# Antibody substitutions against a bacterial transcriptional regulator

The target is a transcriptional regulatory protein from Gammaproteobacteria, possibly a single domain of it. The binding site combines a patch of strands with neighbouring loops, and the binder is an antibody Fv.

Target sequence: MDKAIVIADHCGLITYVNAEFEQLFGWRSQEIINQPVLTIIPSRFHDAHNIGFSRLVVTEQSLSLNRPFNLVGVKKSGEEFNAVHVFRAIKTNGEWIIGANIFLPNENFVS

Starting heavy and light chains: VH: EVQLQESGAELMKPGASVKISCKATGYSVTNSFMEWIKQRPGHSLEWIGEIFASLDYIYYNEKVKGKVTFTADASSNTAYMQLSSLTSEDSAVYYCARSTPYLDYWGQGTTLTVSS VL: DIELTQSPATLSVTPGDSVSLSCRASQSIGENLHWYQQKSHESPRLLIKYASERLSGIPSRFSGSGSGTDFTLSINSVETEDFGVYFCQQDSSRPYTFGGGTKLDIK

Folding the sequences together gives this model.
Amino acid sequence: MDKAIVIADHCGLITYVNAEFEQLFGWRSQEIINQPVLTIIPSRFHDAHNIGFSRLVVTEQSLSLNRPFNLVGVKKSGEEFNAVHVFRAIKTNGEWIIGANIFLPNENFVS
Amino acid sequence: EVQLQESGAELMKPGASVKISCKATGYSVTNSFMEWIKQRPGHSLEWIGEIFASLDYIYYNEKVKGKVTFTADASSNTAYMQLSSLTSEDSAVYYCARSTPYLDYWGQGTTLTVSS
Amino acid sequence: DIELTQSPATLSVTPGDSVSLSCRASQSIGENLHWYQQKSHESPRLLIKYASERLSGIPSRFSGSGSGTDFTLSINSVETEDFGVYFCQQDSSRPYTFGGGTKLDIK
């Protein structure tokens, strides 16, 4: 499976997902576009996510970009799973846009 | 399966312009970062810059600002790099590559020769 | 710009030898360092991402180590197919940069 992609706007709303994301998380694009990115994050992590996201928008800084993080995602079914996230961000027209490349751990480990 | 197919070799005169294409299969080129890399004979690889077309984002290495223009077309799933005002220093192989941010897929390279 | 210095420039070895290739960054880049192999007349091929993570399909004789400023690519028991040029590359900050390369030659 190639990388899953999710892109969120400065408000934390999903603006794009690819087919691999749909396959991995169980959401269809039409169901998840304009939903909070928190929808794919376990509720116990929502506060930490919101603080990190607000810090990027306010300070225009992030220490997490281009680095792999092993994070927990939640599927439409409610199933939780570990995946490697690589966050990327751009600033365009004065607004931050943040995306993640998401990989299953077995696809990212050396053999 | 992800593949990047570049346009064929070019022989150009000084002062001309050229447009190199990079057609992607297996993923959406406009919804991912595309990097462009230059390699002159006897030199290392040089990062030219990147485009994320659906977000209207382009970054040019300062060393090439004014020399290159990136574009992409969603309907053909093709990225382009245009080089202007060619000189012999532009003679090189040019690669497109997908980044994640490491460069996991590369085009086969386009050889540009600018005759003296 | 972050400068990556690779050494040695050329390394001549016999198949079966074990070698280490060095990449040094002009400032800390954490583990945002990737290794590529380029054989004659081919595009580069990603071998190691994030300093030490070997890609699927890359032989286990290749390994990477290091963080911060000093990085090493090791090849245990070089095979004839390994000859070519090896590049390190950083993506810690723009502009992204490559090292000057190490050419691995047959002795």

Numbering runs sequentially along each chain, not by an antibody scheme. Initially, the heavy chain covers the target's Ile7, Tyr16, Arg88 and Ile90 and reaches Asp2 and Lys3, while the light chain meets the loop around Asn66.

All structures and changes in binding here are computed, not measured. Each round tests a substitution on the baseline, the best design so far.

## Round 1: heavy-chain Tyr102→Phe

This CDR-H3 tyrosine only grazes the target's Phe103. Does phenylalanine undermine what the starting design does well?

Prediction: Yes, severely. No reliable binding pose emerges. Only a hydroxyl is removed, suggesting that a polar tip matters here, although the tyrosine's contacts do not explain so large a loss.

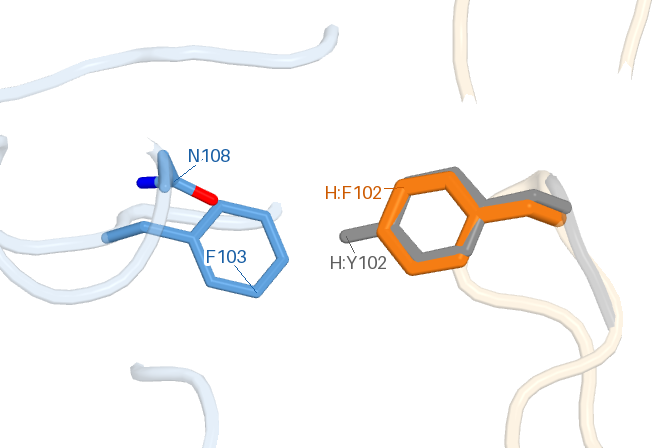
Heavy-chain Tyr102→Phe, overlaid on the earlier pose near target Phe103 and Asn108, with the old side chain gray, the new one orange and target residues blue. Dashes in these pictures mark polar contacts in a single prediction; the text counts only contacts that most of the models share.

## Round 2: heavy-chain Tyr102→Glu

The same tyrosine, at the edge of target Phe103, becomes acidic. Should we worry about binding?

Prediction: No, binding should improve. Glu102 forms a salt bridge with target Lys3, and heavy-chain Thr100 gains a hydrogen bond to that lysine. These apparently outweigh the losses, which include the salt bridge from heavy-chain Glu50 to target Arg88. Glu102 joins the baseline.

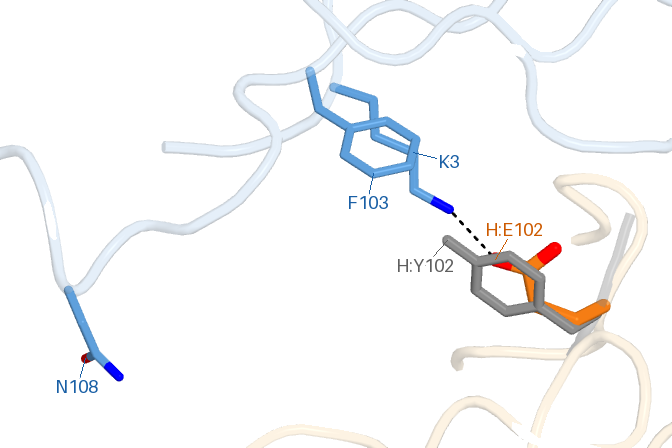
Heavy-chain Tyr102→Glu with target Lys3, Phe103 and Asn108.

## Round 3: light-chain Lys49→Leu

This framework lysine lies near the target's Lys3, also positive. What should leucine do to binding?

Prediction: Probably strengthen it. Leu49 and light-chain Tyr50 settle against Phe109 in the target's C-terminal tail, while light-chain Arg54 and Ser56 form backbone hydrogen bonds with target Val110 and Asn108, respectively. Relieving repulsion and offering a nonpolar surface both plausibly help. Leu49 is carried forward.

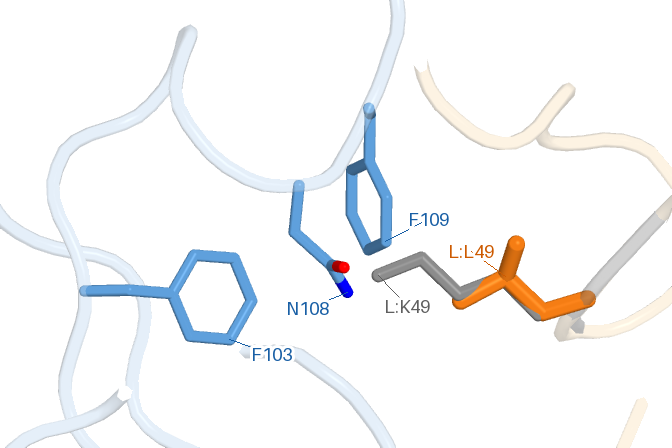
Light-chain Lys49→Leu with target Phe103, Asn108 and Phe109.

## Round 4: heavy-chain Asn31→Tyr

Asn31 in CDR-H1 rests against the target's Tyr16. Does an aromatic replacement compromise the baseline?

Prediction: No, it keeps pace. Tyr31 touches the same residue, so the larger ring seems to add little. Asn31 stays.

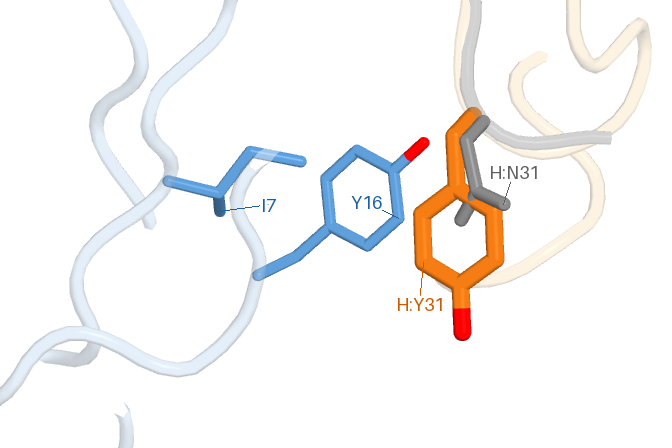
Heavy-chain Asn31→Tyr with target Ile7 and Tyr16.

## Round 5: light-chain Arg54→Ala

This CDR-L2 arginine shares a backbone hydrogen bond with target Val110. Is shortening it cause for concern?

Prediction: No, binding looks unchanged. Alanine keeps the bond and nestles against Val110, suggesting that the backbone does the work here. The baseline retains Arg54.

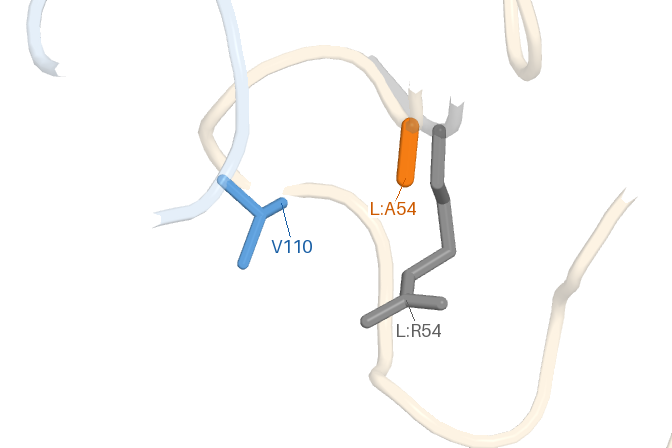
Light-chain Arg54→Ala with target Val110.

## Round 6: heavy-chain Tyr57→Met

Tyr57 in CDR-H2 lies against Ile90 on a target strand. What would you expect from methionine?

Prediction: Probably much weaker binding. Methionine still reaches Ile90, but a salt bridge between heavy-chain Asp104 and target Lys3 disappears. A flexible side chain may brace the interface less well than a flat ring. Tyr57 stays.

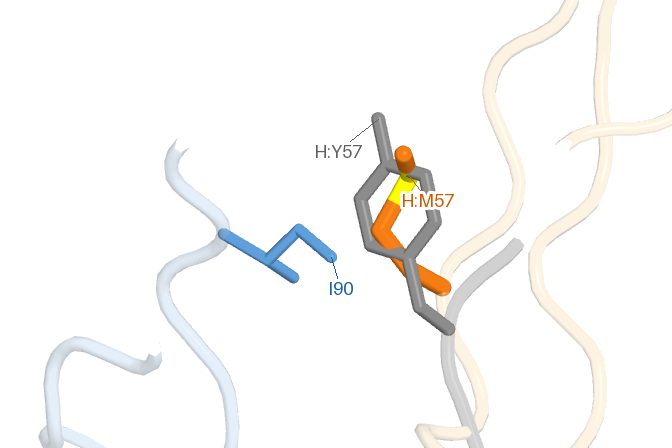
Heavy-chain Tyr57→Met with target Ile90.

## Round 7: heavy-chain Pro101→Gly

This CDR-H3 proline fits against the target's Asn66, Val86 and Arg88. Does glycine undercut the design?

Prediction: Yes, badly. The complex has no dependable pose. Glycine removes the contacting ring and frees the backbone, so both fit and loop shape probably suffer. Proline is retained.

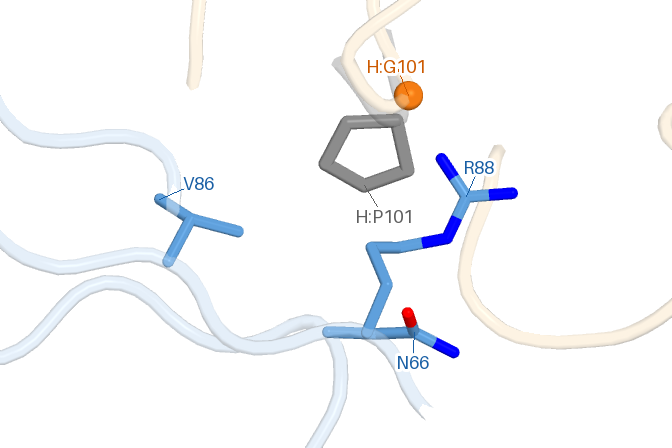
Heavy-chain Pro101→Gly with target Asn66, Val86 and Arg88.

## Round 8: heavy-chain Ser99→Arg

Ser99 in CDR-H3 hydrogen-bonds to target Arg88 through both backbone and side chain. Might arginine wreck binding?

Prediction: Yes, binding should worsen sharply. No convincing pose is found. Arginine probably crowds a spot suited to serine, besides bringing positive charge close to Arg88. Serine stays.

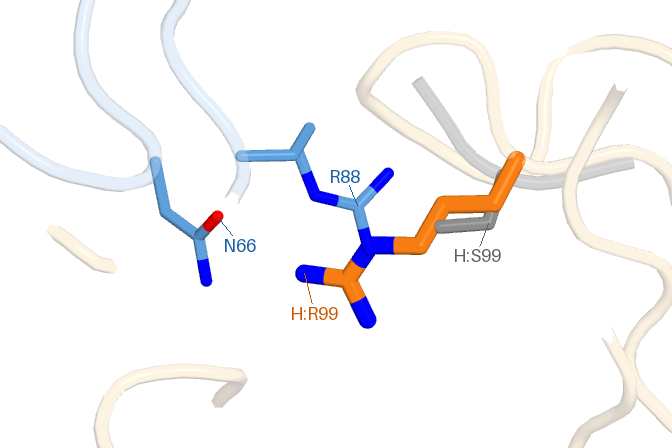
Heavy-chain Ser99→Arg, overlaid on the earlier pose near target Asn66 and Arg88.

## Round 9: heavy-chain Ser99→Asp

The same serine, hydrogen-bonded to target Arg88, now becomes negative. How should binding respond?

Prediction: It should weaken greatly. The pose is again uncertain, despite the complementary charge. Since both charges fare poorly, this position likely needs a small, neutral hydrogen-bonding group. The baseline is unchanged.

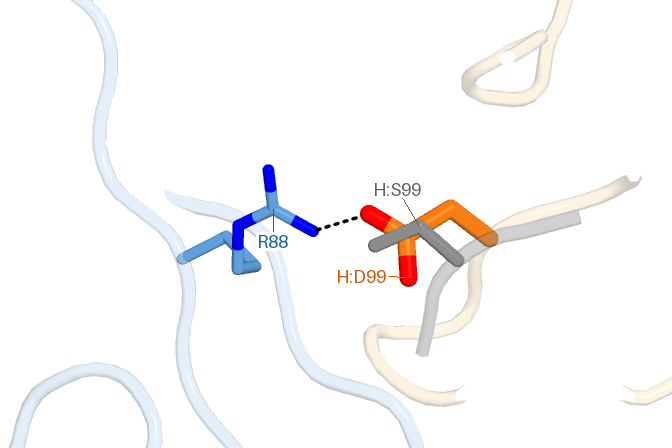
Heavy-chain Ser99→Asp with target Arg88.

## Round 10: heavy-chain Tyr57→Asn

The ring covering target Ile90 gives way to a short amide. Does that undermine the baseline?

Prediction: Yes, heavily. Asn57 holds no consistent contact with the target, and the binder shifts position. Losing the broad ring probably removes a support for the pose. Tyrosine remains.

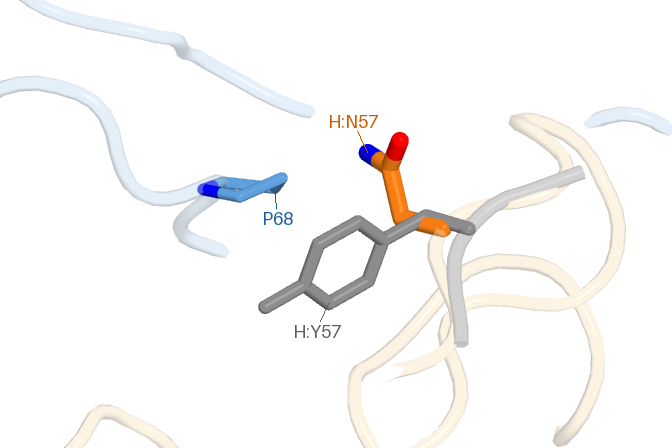
Heavy-chain Tyr57→Asn near target Pro68, with the old binder overlaid on the new pose.

## Round 11: light-chain Asn32→Asp

In the baseline, this CDR-L1 asparagine merely brushes target Leu65, Asn66 and Arg67. Is adding a charge a worry?

Prediction: No, it seems to leave binding alone. Asp32 forms a salt bridge with Arg67, but the cost of displacing water from the charges may cancel the benefit. It is not adopted.

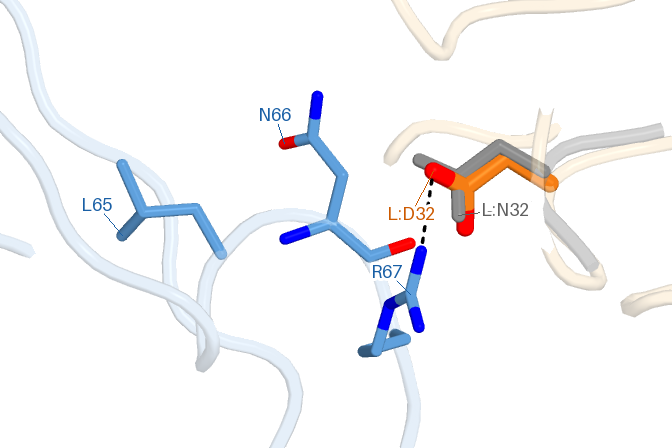
Light-chain Asn32→Asp with target Leu65, Asn66 and Arg67.

## Round 12: light-chain Leu55→Phe

This CDR-L2 leucine makes only glancing contact with target Asn108 and Val110. What, if anything, should phenylalanine do to binding?

Prediction: Probably nothing. The ring just skims Asn108, apparently finding no pocket to fill. Light-chain Ser56 loses its backbone bond to that residue without evident cost. Leucine stays.

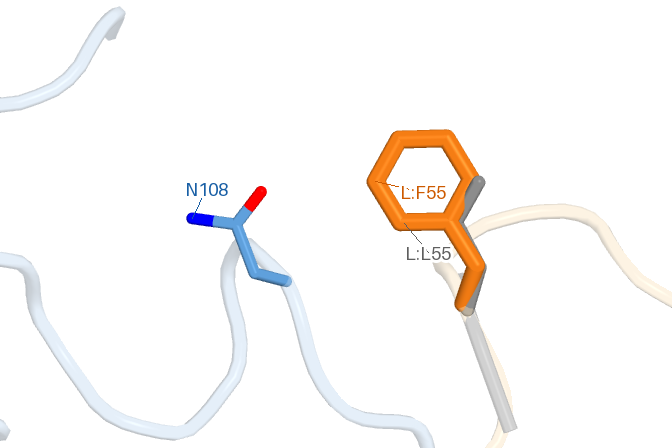
Light-chain Leu55→Phe with target Asn108.

## Round 13: heavy-chain Thr100→Ile

Thr100 in CDR-H3 sits against target Lys3 and Asn101 and hydrogen-bonds to the lysine. Does isoleucine weaken the design?

Prediction: Yes, drastically. It touches both residues but cannot supply the hydroxyl's bond, probably leaving Lys3 less well accommodated. The backbone bond from light-chain Ser56 also goes, though that loss is tolerated in round 12. Threonine is kept.

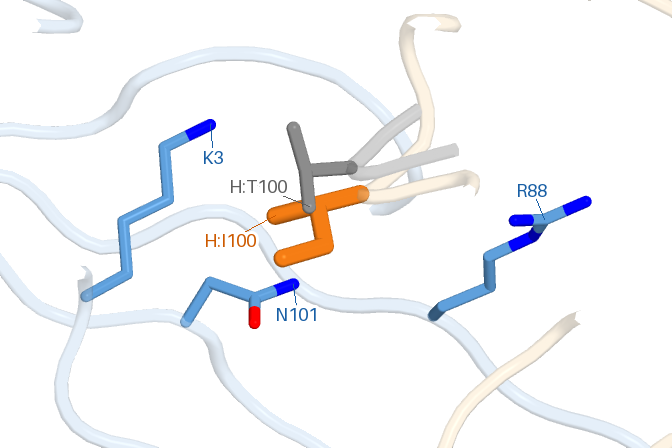
Heavy-chain Thr100→Ile with target Lys3, Arg88 and Asn101.

## Round 14: light-chain Leu49→Met

Leu49 leans on the target's Phe109. Should swapping it for methionine worry us?

Prediction: No, binding should hold level. Methionine touches Phe109 and also reaches target Asn108. Either nonpolar side chain seems adequate where lysine is less suitable. Leu49 remains.

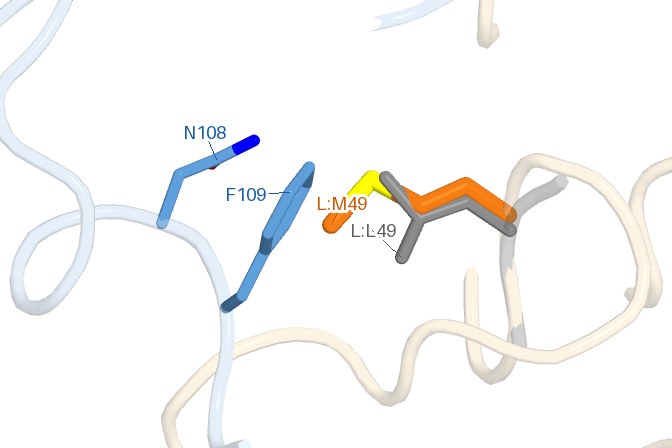
Light-chain Leu49→Met with target Asn108 and Phe109.

## Round 15: heavy-chain Tyr57→Ile

A branched hydrocarbon replaces the ring beside target Ile90. What effect on binding would you expect?

Prediction: Probably a large loss. Ile57 touches Ile90, but heavy-chain Leu55 no longer does. Heavy-chain Ser99 loses its backbone bond to target Arg88, and heavy-chain Asp104 its salt bridge to target Lys3. Regaining the heavy-chain Glu50 bridge to Arg88 does not compensate. As with methionine and asparagine, the missing ring is the likely cause. Tyr57 stays.

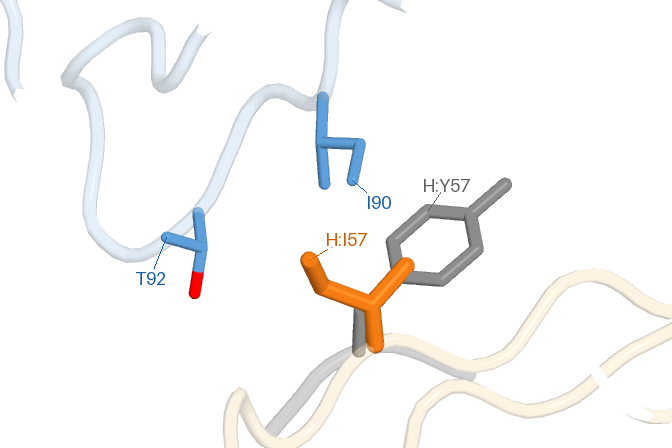
Heavy-chain Tyr57→Ile with target Ile90 and Thr92.

## Round 16: light-chain Glu53→Lys

This CDR-L2 glutamate lies alongside target Phe109. Does reversing its charge undermine the baseline?

Prediction: No, it builds on it. Lys53 touches both Pro68 and Phe109 of the target. Light-chain Leu55 closes against target Asn108, and light-chain Ser56 adds a hydrogen bond to that residue's backbone. No new salt bridge appears, so the gain may come from lysine's long hydrocarbon stem and a snugger tail. Lys53 joins the baseline.

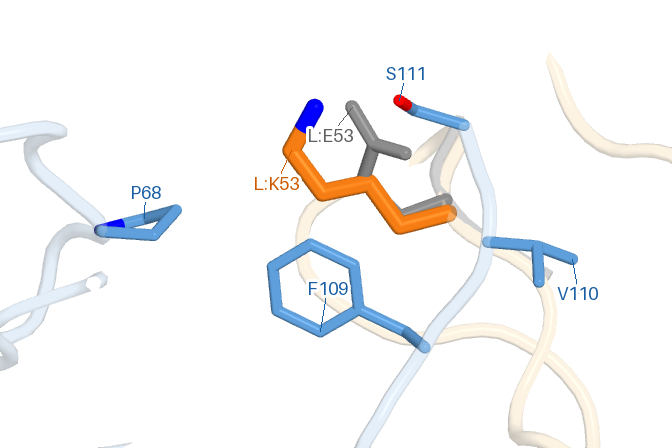
Light-chain Glu53→Lys with target Pro68, Phe109, Val110 and Ser111.

## Round 17: light-chain Ser56→His

Both the backbone and hydroxyl of this CDR-L2 serine bond to the backbone of target Asn108. Could histidine spoil binding?

Prediction: No, binding seems unaffected. The backbone bond survives while the hydroxyl's is lost, suggesting that the latter contributes little. Ser56 stays.

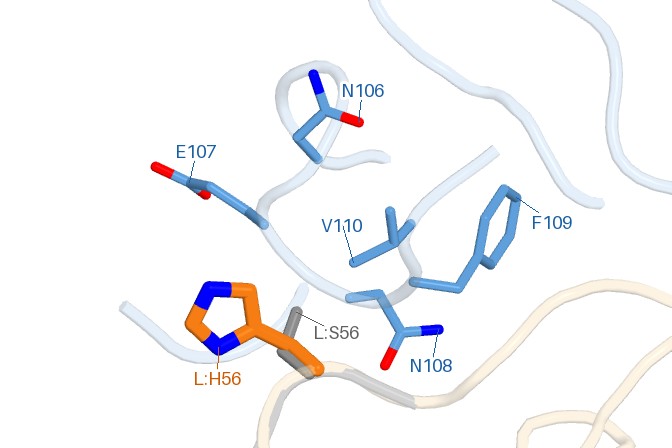
Light-chain Ser56→His with the target stretch from Asn106 to Val110.

## What this target wants from a binder

The best design combines heavy-chain Tyr102→Glu with light-chain Lys49→Leu/Glu53→Lys. It is predicted to bind far better than the starting antibody, with a confidently modelled interface.

Final heavy and light chains: VH: EVQLQESGAELMKPGASVKISCKATGYSVTNSFMEWIKQRPGHSLEWIGEIFASLDYIYYNEKVKGKVTFTADASSNTAYMQLSSLTSEDSAVYYCARSTPELDYWGQGTTLTVSS VL: DIELTQSPATLSVTPGDSVSLSCRASQSIGENLHWYQQKSHESPRLLILYASKRLSGIPSRFSGSGSGTDFTLSINSVETEDFGVYFCQQDSSRPYTFGGGTKLDIK

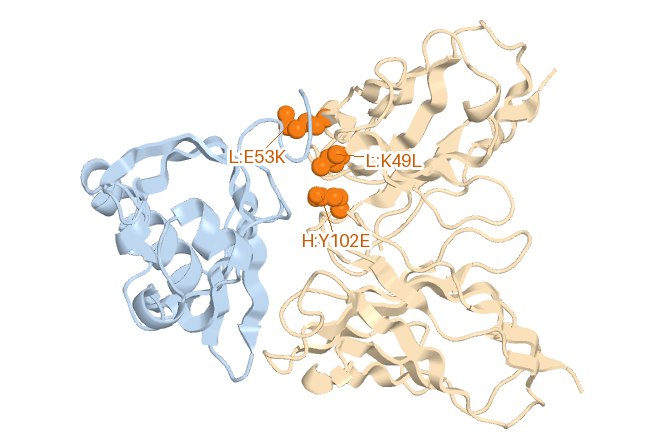
The final complex, with the target pale blue, the binder pale orange and side chains that differ from the start as orange spheres.

The predictions favor a precisely fitted heavy-chain CDR-H3: small, neutral Ser99 bonding to target Arg88, the Thr100 hydroxyl meeting target Lys3, and rigid Pro101 against target Asn66, Val86 and Arg88. Acidic heavy-chain Glu102 and Asp104 pair with Lys3. On the strands, heavy-chain Tyr57 covers target Ile90, and none of the nonaromatic replacements tested can stand in for it.

On the light chain, they favor leucine or methionine at 49 and lysine at 53, both against target Phe109. Light-chain positions 54 and 56 hold the tail mainly through backbone bonds and tolerate the changes tried. Extra bulk at heavy-chain 31 or light-chain 55, or an acid at light-chain 32, brings no predicted benefit.

The changes to avoid, by these predictions, are charging heavy-chain 99, making heavy-chain 100 or 102 nonpolar, removing the rings at heavy-chain 57 or 101, and leaving lysine at light-chain 49, close to the target's Lys3.